Our target is an NTPase from Oceanobacillus sojae, with this sequence: MRNIFLITGEPRVGKSTLVKNLISRFNQEYFYGLITEEVTENSQRIGFTTVLLSRYAKQIASKHWAENKMGNYGVDIAAIDQMAQDLLHMESVFGKHILIIDEIGPMQVLSDEYRKILEALLKSSSALIIGTIYKGTDNKIIDAVKDKYSDCIHLLTCDNREQIEVFLTAEIEKYLKLNIA

We start from this 93-residue minibinder: MLFKIIDEMQKDKKPKSKNENVIPDEHIDKFAKIVIEKLAKTEKEKKALEEFFEKAKKEGYKSWKQLNFDLGYKIKKELGPKLFEDYKKWLNS

The predicted pose of the binder on its target:
Amino acid sequence: MRNIFLITGEPRVGKSTLVKNLISRFNQEYFYGLITEEVTENSQRIGFTTVLLSRYAKQIASKHWAENKMGNYGVDIAAIDQMAQDLLHMESVFGKHILIIDEIGPMQVLSDEYRKILEALLKSSSALIIGTIYKGTDNKIIDAVKDKYSDCIHLLTCDNREQIEVFLTAEIEKYLKLNIA
Amino acid sequence: MLFKIIDEMQKDKKPKSKNENVIPDEHIDKFAKIVIEKLAKTEKEKKALEEFFEKAKKEGYKSWKQLNFDLGYKIKKELGPKLFEDYKKWLNS
């Protein structure tokens, strides 16, 4: 059985924070995947870094870059390509562990390699997948993912954060009991 | 499989020293013995795996995921797809 949980919500509602809180409740060795973090300079957001858990981090977007613009940010598609390839390698090695995909977002889907690998993971991985996905309706690639996996989508709001956190904690506990015991 | 092996190796607790953030050499040696016994079918494969683990002790790994990420690439790229499938199947058993 495949377990896929995709968290969506408004910008700054705390999707990545929720994911980090979930990981912190458990032995971090149970988790692999991608987490995306803001890069700040003087309290101002200037870009984004993606962490391949337990391995490395790479900046994927910057206000100071000119290529592959998404809003005010240039995007390093080659970095996203490399991280997607390494994510697939991690899944091939750690497939029964818990796979984090933060974020299925507009910058990430600029990479054809990321899109191909995301499709393969969502379709065929045996992992428990906990991801975050862009809420907006202005991206056809992400819209298609949301349509195909609509039963897996969970809306995070300021009012339901604790409920979603409790729910996902229980799902992780269930998964670990079935696959670690 | 990986968590079972980690639990077994960590039964004996020792005083901490510097580099407590990395996997102890004795745990790497125990894991290496298990991996080589399970997977290596030729002397070439055995020697390649021994070289990996000796290098791993010198470089220091902070987690088993970090070590097995690199070991997986070593096997896949240098020892062939058949051994890599055996490794994946065993590690996730």

The structures and outcomes I describe are all computed predictions of the interface, not measurements.

The first mutant carries Y73Q and K88S, and the predicted outcome is a less stable complex. The binder's Tyr73 hydrogen-bonds to the target's Asp86; glutamine stays against nearby His89 but loses that bond. Ser88 trades packing on the target's Ser92 for a bond to its backbone. Either change could be responsible, and the starting design remains our parent, the best so far.

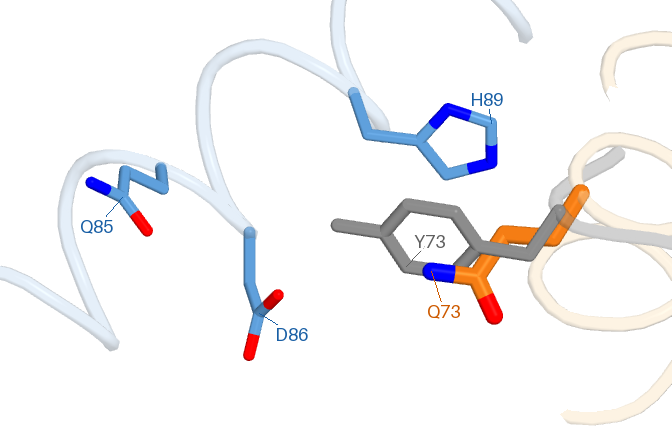
Y73Q beside target Asp86 and His89, with the old side chain gray, the new one orange and target residues blue. Only one of the repeated predictions is pictured each time, with dashes for its possible hydrogen bonds; some don't hold up in repeat predictions, and the text doesn't count them.

Under L2M and L91K, predicted affinity moves downward. Met2 loses leucine's faint contact with the target's Phe94. Lys91 bonds to the backbone of the target's Val93, but the binder's Phe84 and Asn92 both lose contacts with that valine, so the lysine may cost more than it adds.

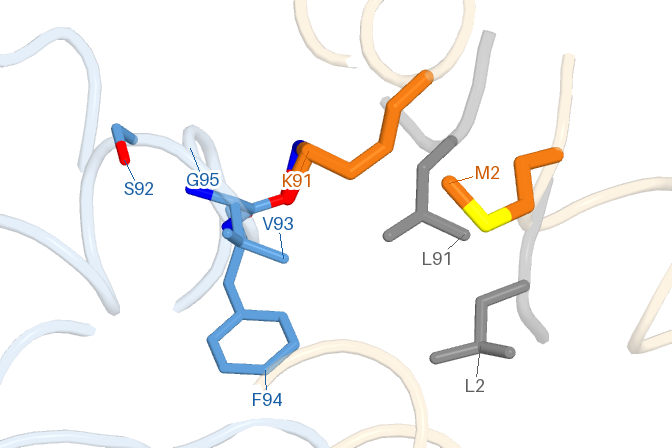
L91K and L2M, with target Val93 and Phe94.

S63H with Y73D appears to impair modelled binding severely. The binder can't be placed reliably, so we have no new contacts to read. One possibility is that Asp73 is repelled by the target's Asp86, the tyrosine's former partner.

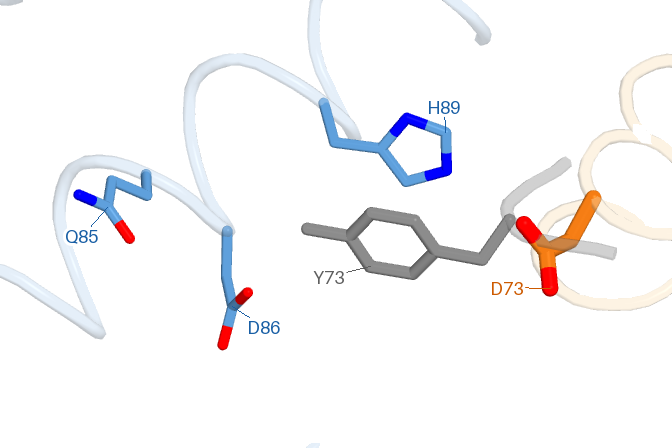
Y73D, with target Gln85, Asp86 and His89.

Now take W64K, N68Y, Y73N and N92W. Basically, they push predicted binding far downward. In the parent, these positions touch the target's Glu29, Asp86, His89 and the stretch around Phe94. With no trustworthy model of the mutant complex, I can't say which change matters most.

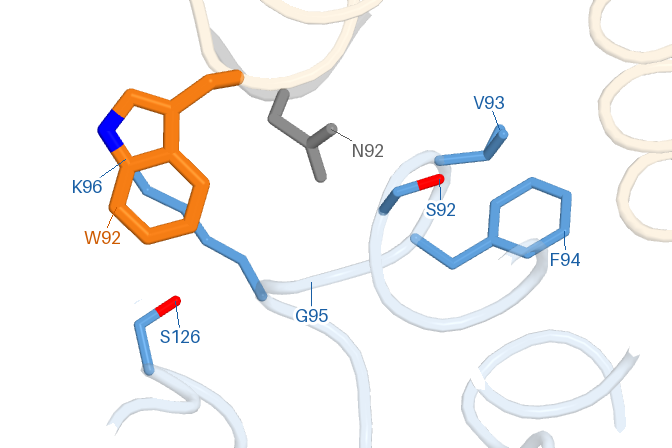
N92W laid onto the parent's pose, with target Val93, Phe94 and Lys96.

With K65N and Q66E, the computed outcome is a more stable complex. Asn65 packs less widely than lysine did, but keeps the hydrogen bonds to the target's Glu29 and His97 and also bonds to the backbone of its Phe31. Glu66 still rests against the target's Arg55 and now forms a salt bridge with it, as the binder's Asp70 already does. That charge pairing plausibly helps, though the mutations arrive together. This mutant becomes the parent.

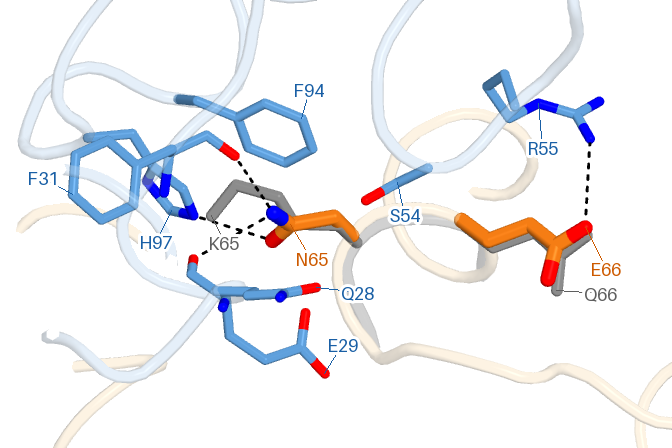
K65N and Q66E, with target Glu29, Phe31, Arg55 and His97.

Under E66K, F69D, Y73D and L91V, expected affinity drops sharply, and no dependable arrangement emerges. The parent suggests why: lysine would face the target's positive Arg55, while aspartates would replace the aromatic rings lying against its His89 and bring negative charge close to its Asp86.

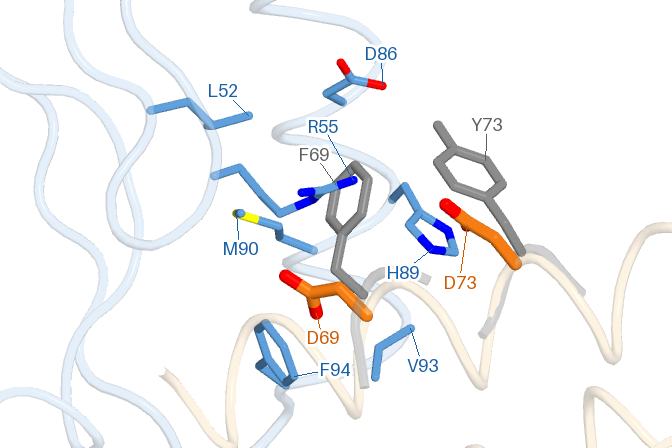
F69D and Y73D laid onto the parent's pose, with target Arg55, Asp86, His89 and Met90.

E20P with W64L appears to improve predicted binding. Position 20 sits in a binder loop and has no lasting target contact before or after. Leu64 only grazes the target's Glu29, where tryptophan packed and made a backbone hydrogen bond, and neighboring Asn65 loses contacts too. Meanwhile, in the binder's first helix, Leu2 gains the target's His97, and Phe3 its Lys96 and Leu176. Perhaps the binder settles differently; the contacts at the mutated sites don't explain the gain. We carry both mutations forward.

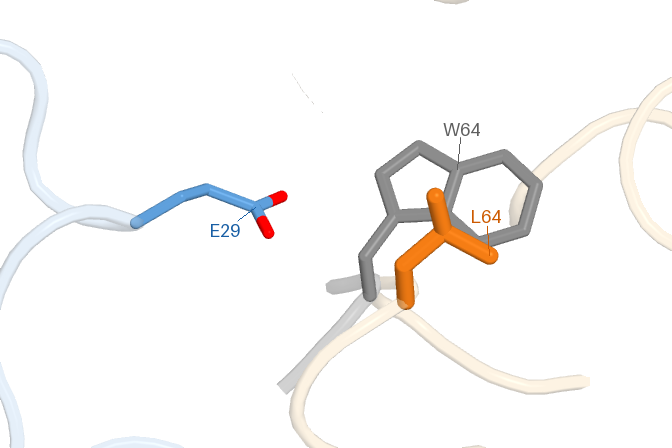
W64L beside target Glu29.

F3Q and Y73H together push computed binding steeply downward. Gln3 keeps part of phenylalanine's footprint but lets go of the target's Lys96, Leu176 and Asn179. His73 still lies against the target's His89, without the hydrogen bonds to it or to Asp86. The binder's Glu66 also loses its salt bridge, so the damage seems spread across the interface.

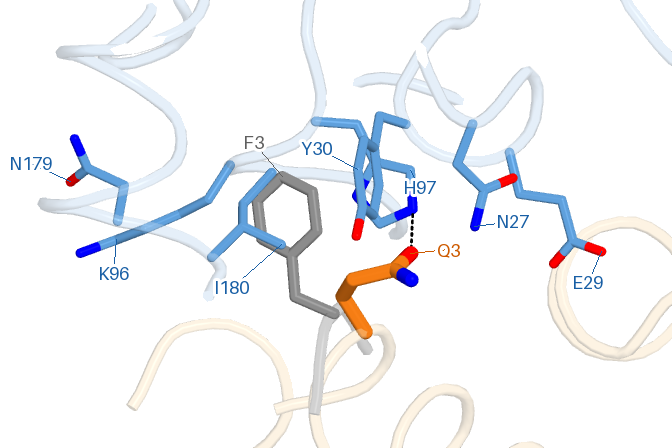
F3Q, with target Tyr30, Lys96, His97 and Ile180.

For L2Y and F84Y, the prediction is a destabilized complex. Tyr2 adds packing on the target's Phe94, but Tyr84 merely brushes the target's Val93, against which phenylalanine sat snugly. The binder's Asn68 and Tyr73 lose hydrogen bonding as well. The extra hydroxyl at position 84 may fit poorly here.

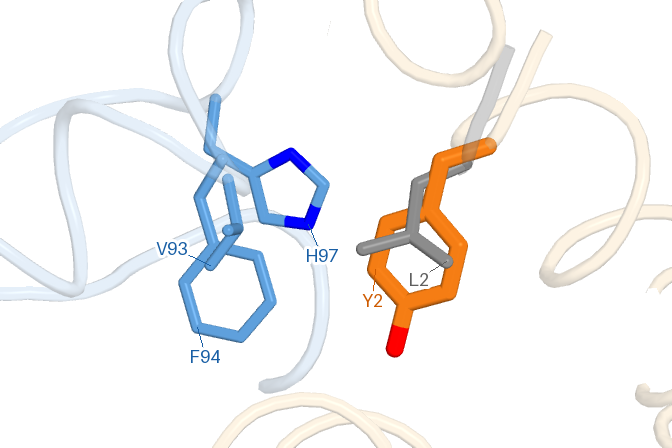
L2Y, with target Val93, Phe94 and His97.

Under F3L, N65M, F69Y and Y73I, modelled affinity falls. Leu3 covers less of the target, while Tyr69 keeps most of phenylalanine's contacts. Met65 and Ile73 still pack, but give up the hydrogen bonds to the target's Glu29, His97, Asp86 and His89, and the binder's Glu66 loses its salt bridge. My reading is that nonpolar contact doesn't make up for those polar links.

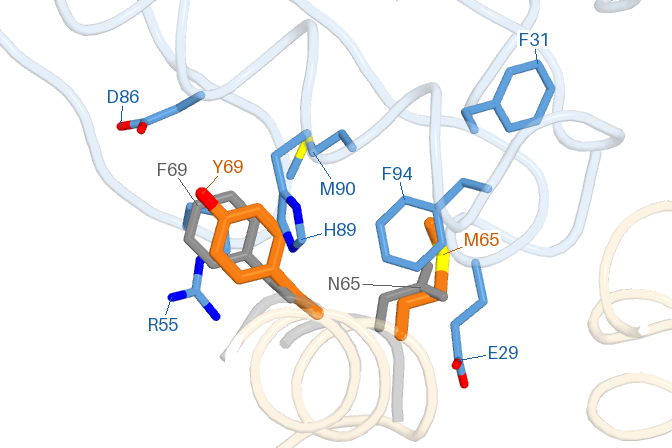
F69Y and N65M, with target Glu29, Arg55, His89 and Phe94.

E66A with Y87G appears to impair predicted binding. Alanine can't form the salt bridge to the target's Arg55, and glycine has no side chain to lay against its Val93. Glycine may also loosen the binder's fifth helix. New contacts with the target's Glu29 apparently don't compensate.

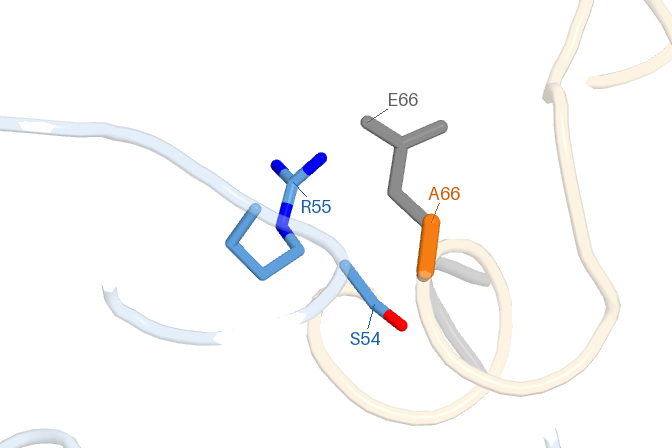
E66A beside target Ser54 and Arg55.

Basically, F3Y, Q10R, S63A and Y73N push expected binding a long way down. They alter the binder's ring against the target's Tyr30 and Ile180, along with the residues that hydrogen-bond to its Asn27 and Asp86. The resulting complex is too uncertain for contacts to identify a cause.

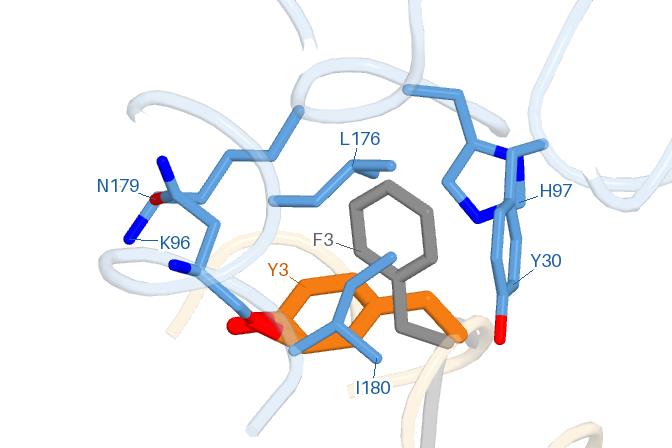
F3Y, with target Tyr30, His97, Leu176 and Ile180.

The predicted outcome of F3L, M9F, K88A and L91A is a stabilized complex. Leu3 keeps the target's Tyr30, Lys96, His97 and Ile180 but loses Leu176 and Asn179. Phe9 makes no persistent target contact, Ala88 only skims the target's Ser92 where lysine packed, and Ala91 still meets its Val93. The gains lie along the binder's first helix, where Ile6, Asp7 and Gln10 now pack against the target's Tyr30, Ile180 and Asn27, respectively. That helix may sit better, but F3L also appeared in a mutant that fared worse, so it can't take the credit alone. All four mutations join the parent.

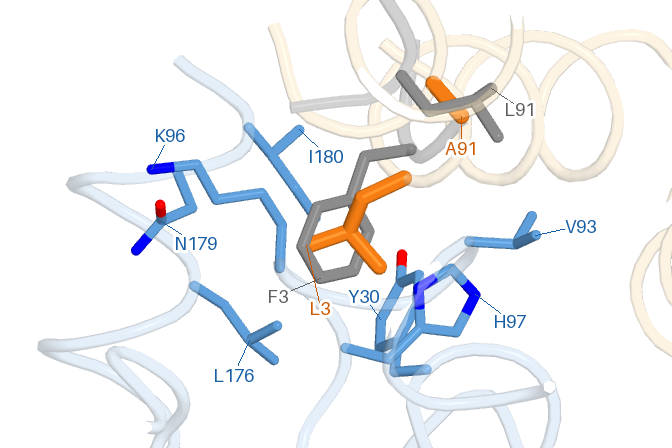
F3L and L91A, with target Tyr30, Val93, His97 and Ile180.

Under I6K and F84L, computed affinity moves downward. Lys6 gains hydrogen bonds to the target's Glu29 and His97 but loses isoleucine's packing on its Tyr30, and the binder's Asn65 loses its own bond to that histidine. Leu84 scarcely reaches the target's Val93, whereas phenylalanine covered His89, Ser92 and Val93. The lost packing probably outweighs the new bonds.

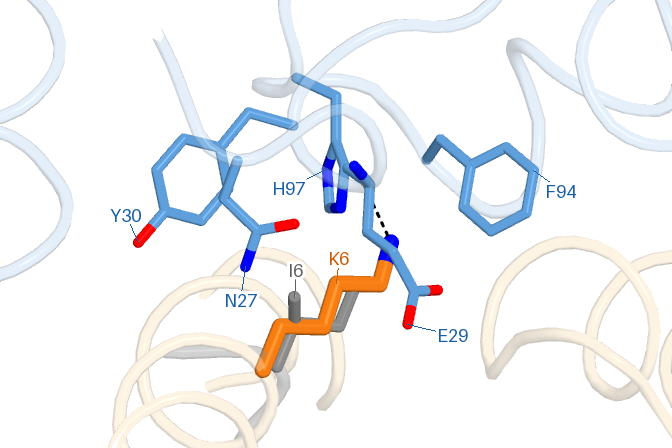
I6K, with target Glu29, Tyr30 and His97.

L3F with F69H appears to impair predicted binding greatly, leaving no convincing placement for the binder. Earlier parents tolerated Phe3, so suspicion falls on position 69. There, a smaller, more polar histidine replaces the ring that lay against the target's Arg55, Asp86, His89 and Met90. That remains an inference, and we keep the parent.

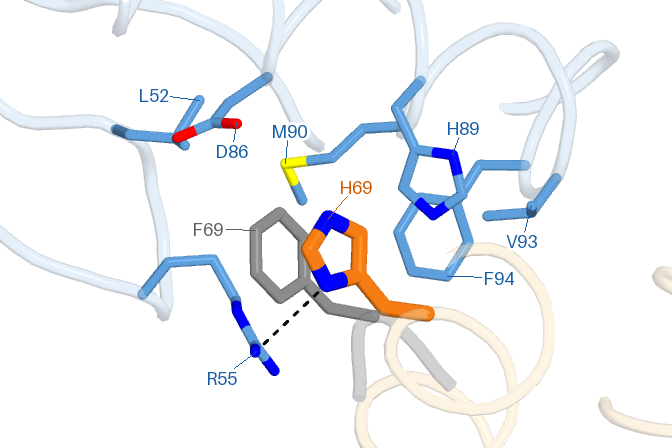
F69H, with target Arg55, Asp86, His89 and Met90.

So the best design overall carries F3L, M9F, E20P, W64L, K65N, Q66E, K88A and L91A. Its interface is confidently modelled, and it is predicted to bind far better than the starting design.

Here is its sequence: MLLKIIDEFQKDKKPKSKNPNVIPDEHIDKFAKIVIEKLAKTEKEKKALEEFFEKAKKEGYKSLNELNFDLGYKIKKELGPKLFEDYAKWANS

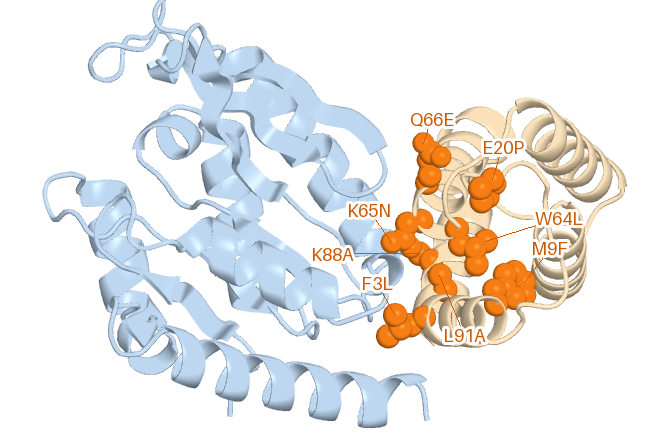
The whole final complex, with the target pale blue, the binder pale orange and side chains that differ from the start as orange spheres.

What does this target want from a binder? Mutations always came in groups, so each preference is an inference. On the binder's fourth helix, the predictions favor Phe69 against the target's His89 and Met90, and Tyr73, which both packs on that histidine and hydrogen-bonds to the target's Asp86. Every mutant that replaces either ring fares worse. They also favor acidic side chains at binder positions 66 and 70, facing the target's Arg55, and a hydrogen-bonding residue such as Asn65 to meet its Glu29 backbone and His97.

On the first helix, the predictions favor nonpolar side chains, leucine or phenylalanine at position 3 and isoleucine at 6, against the target's Tyr30 and His97. On the fifth, they favor Phe84 and Tyr87 over the target's Val93, while alanine suffices at binder positions 88 and 91. They argue against putting like charges opposite the target's Arg55 or Asp86, making binder positions 3, 6, 69 or 84 more polar, and shrinking the rings that cover the target's His89 and Val93.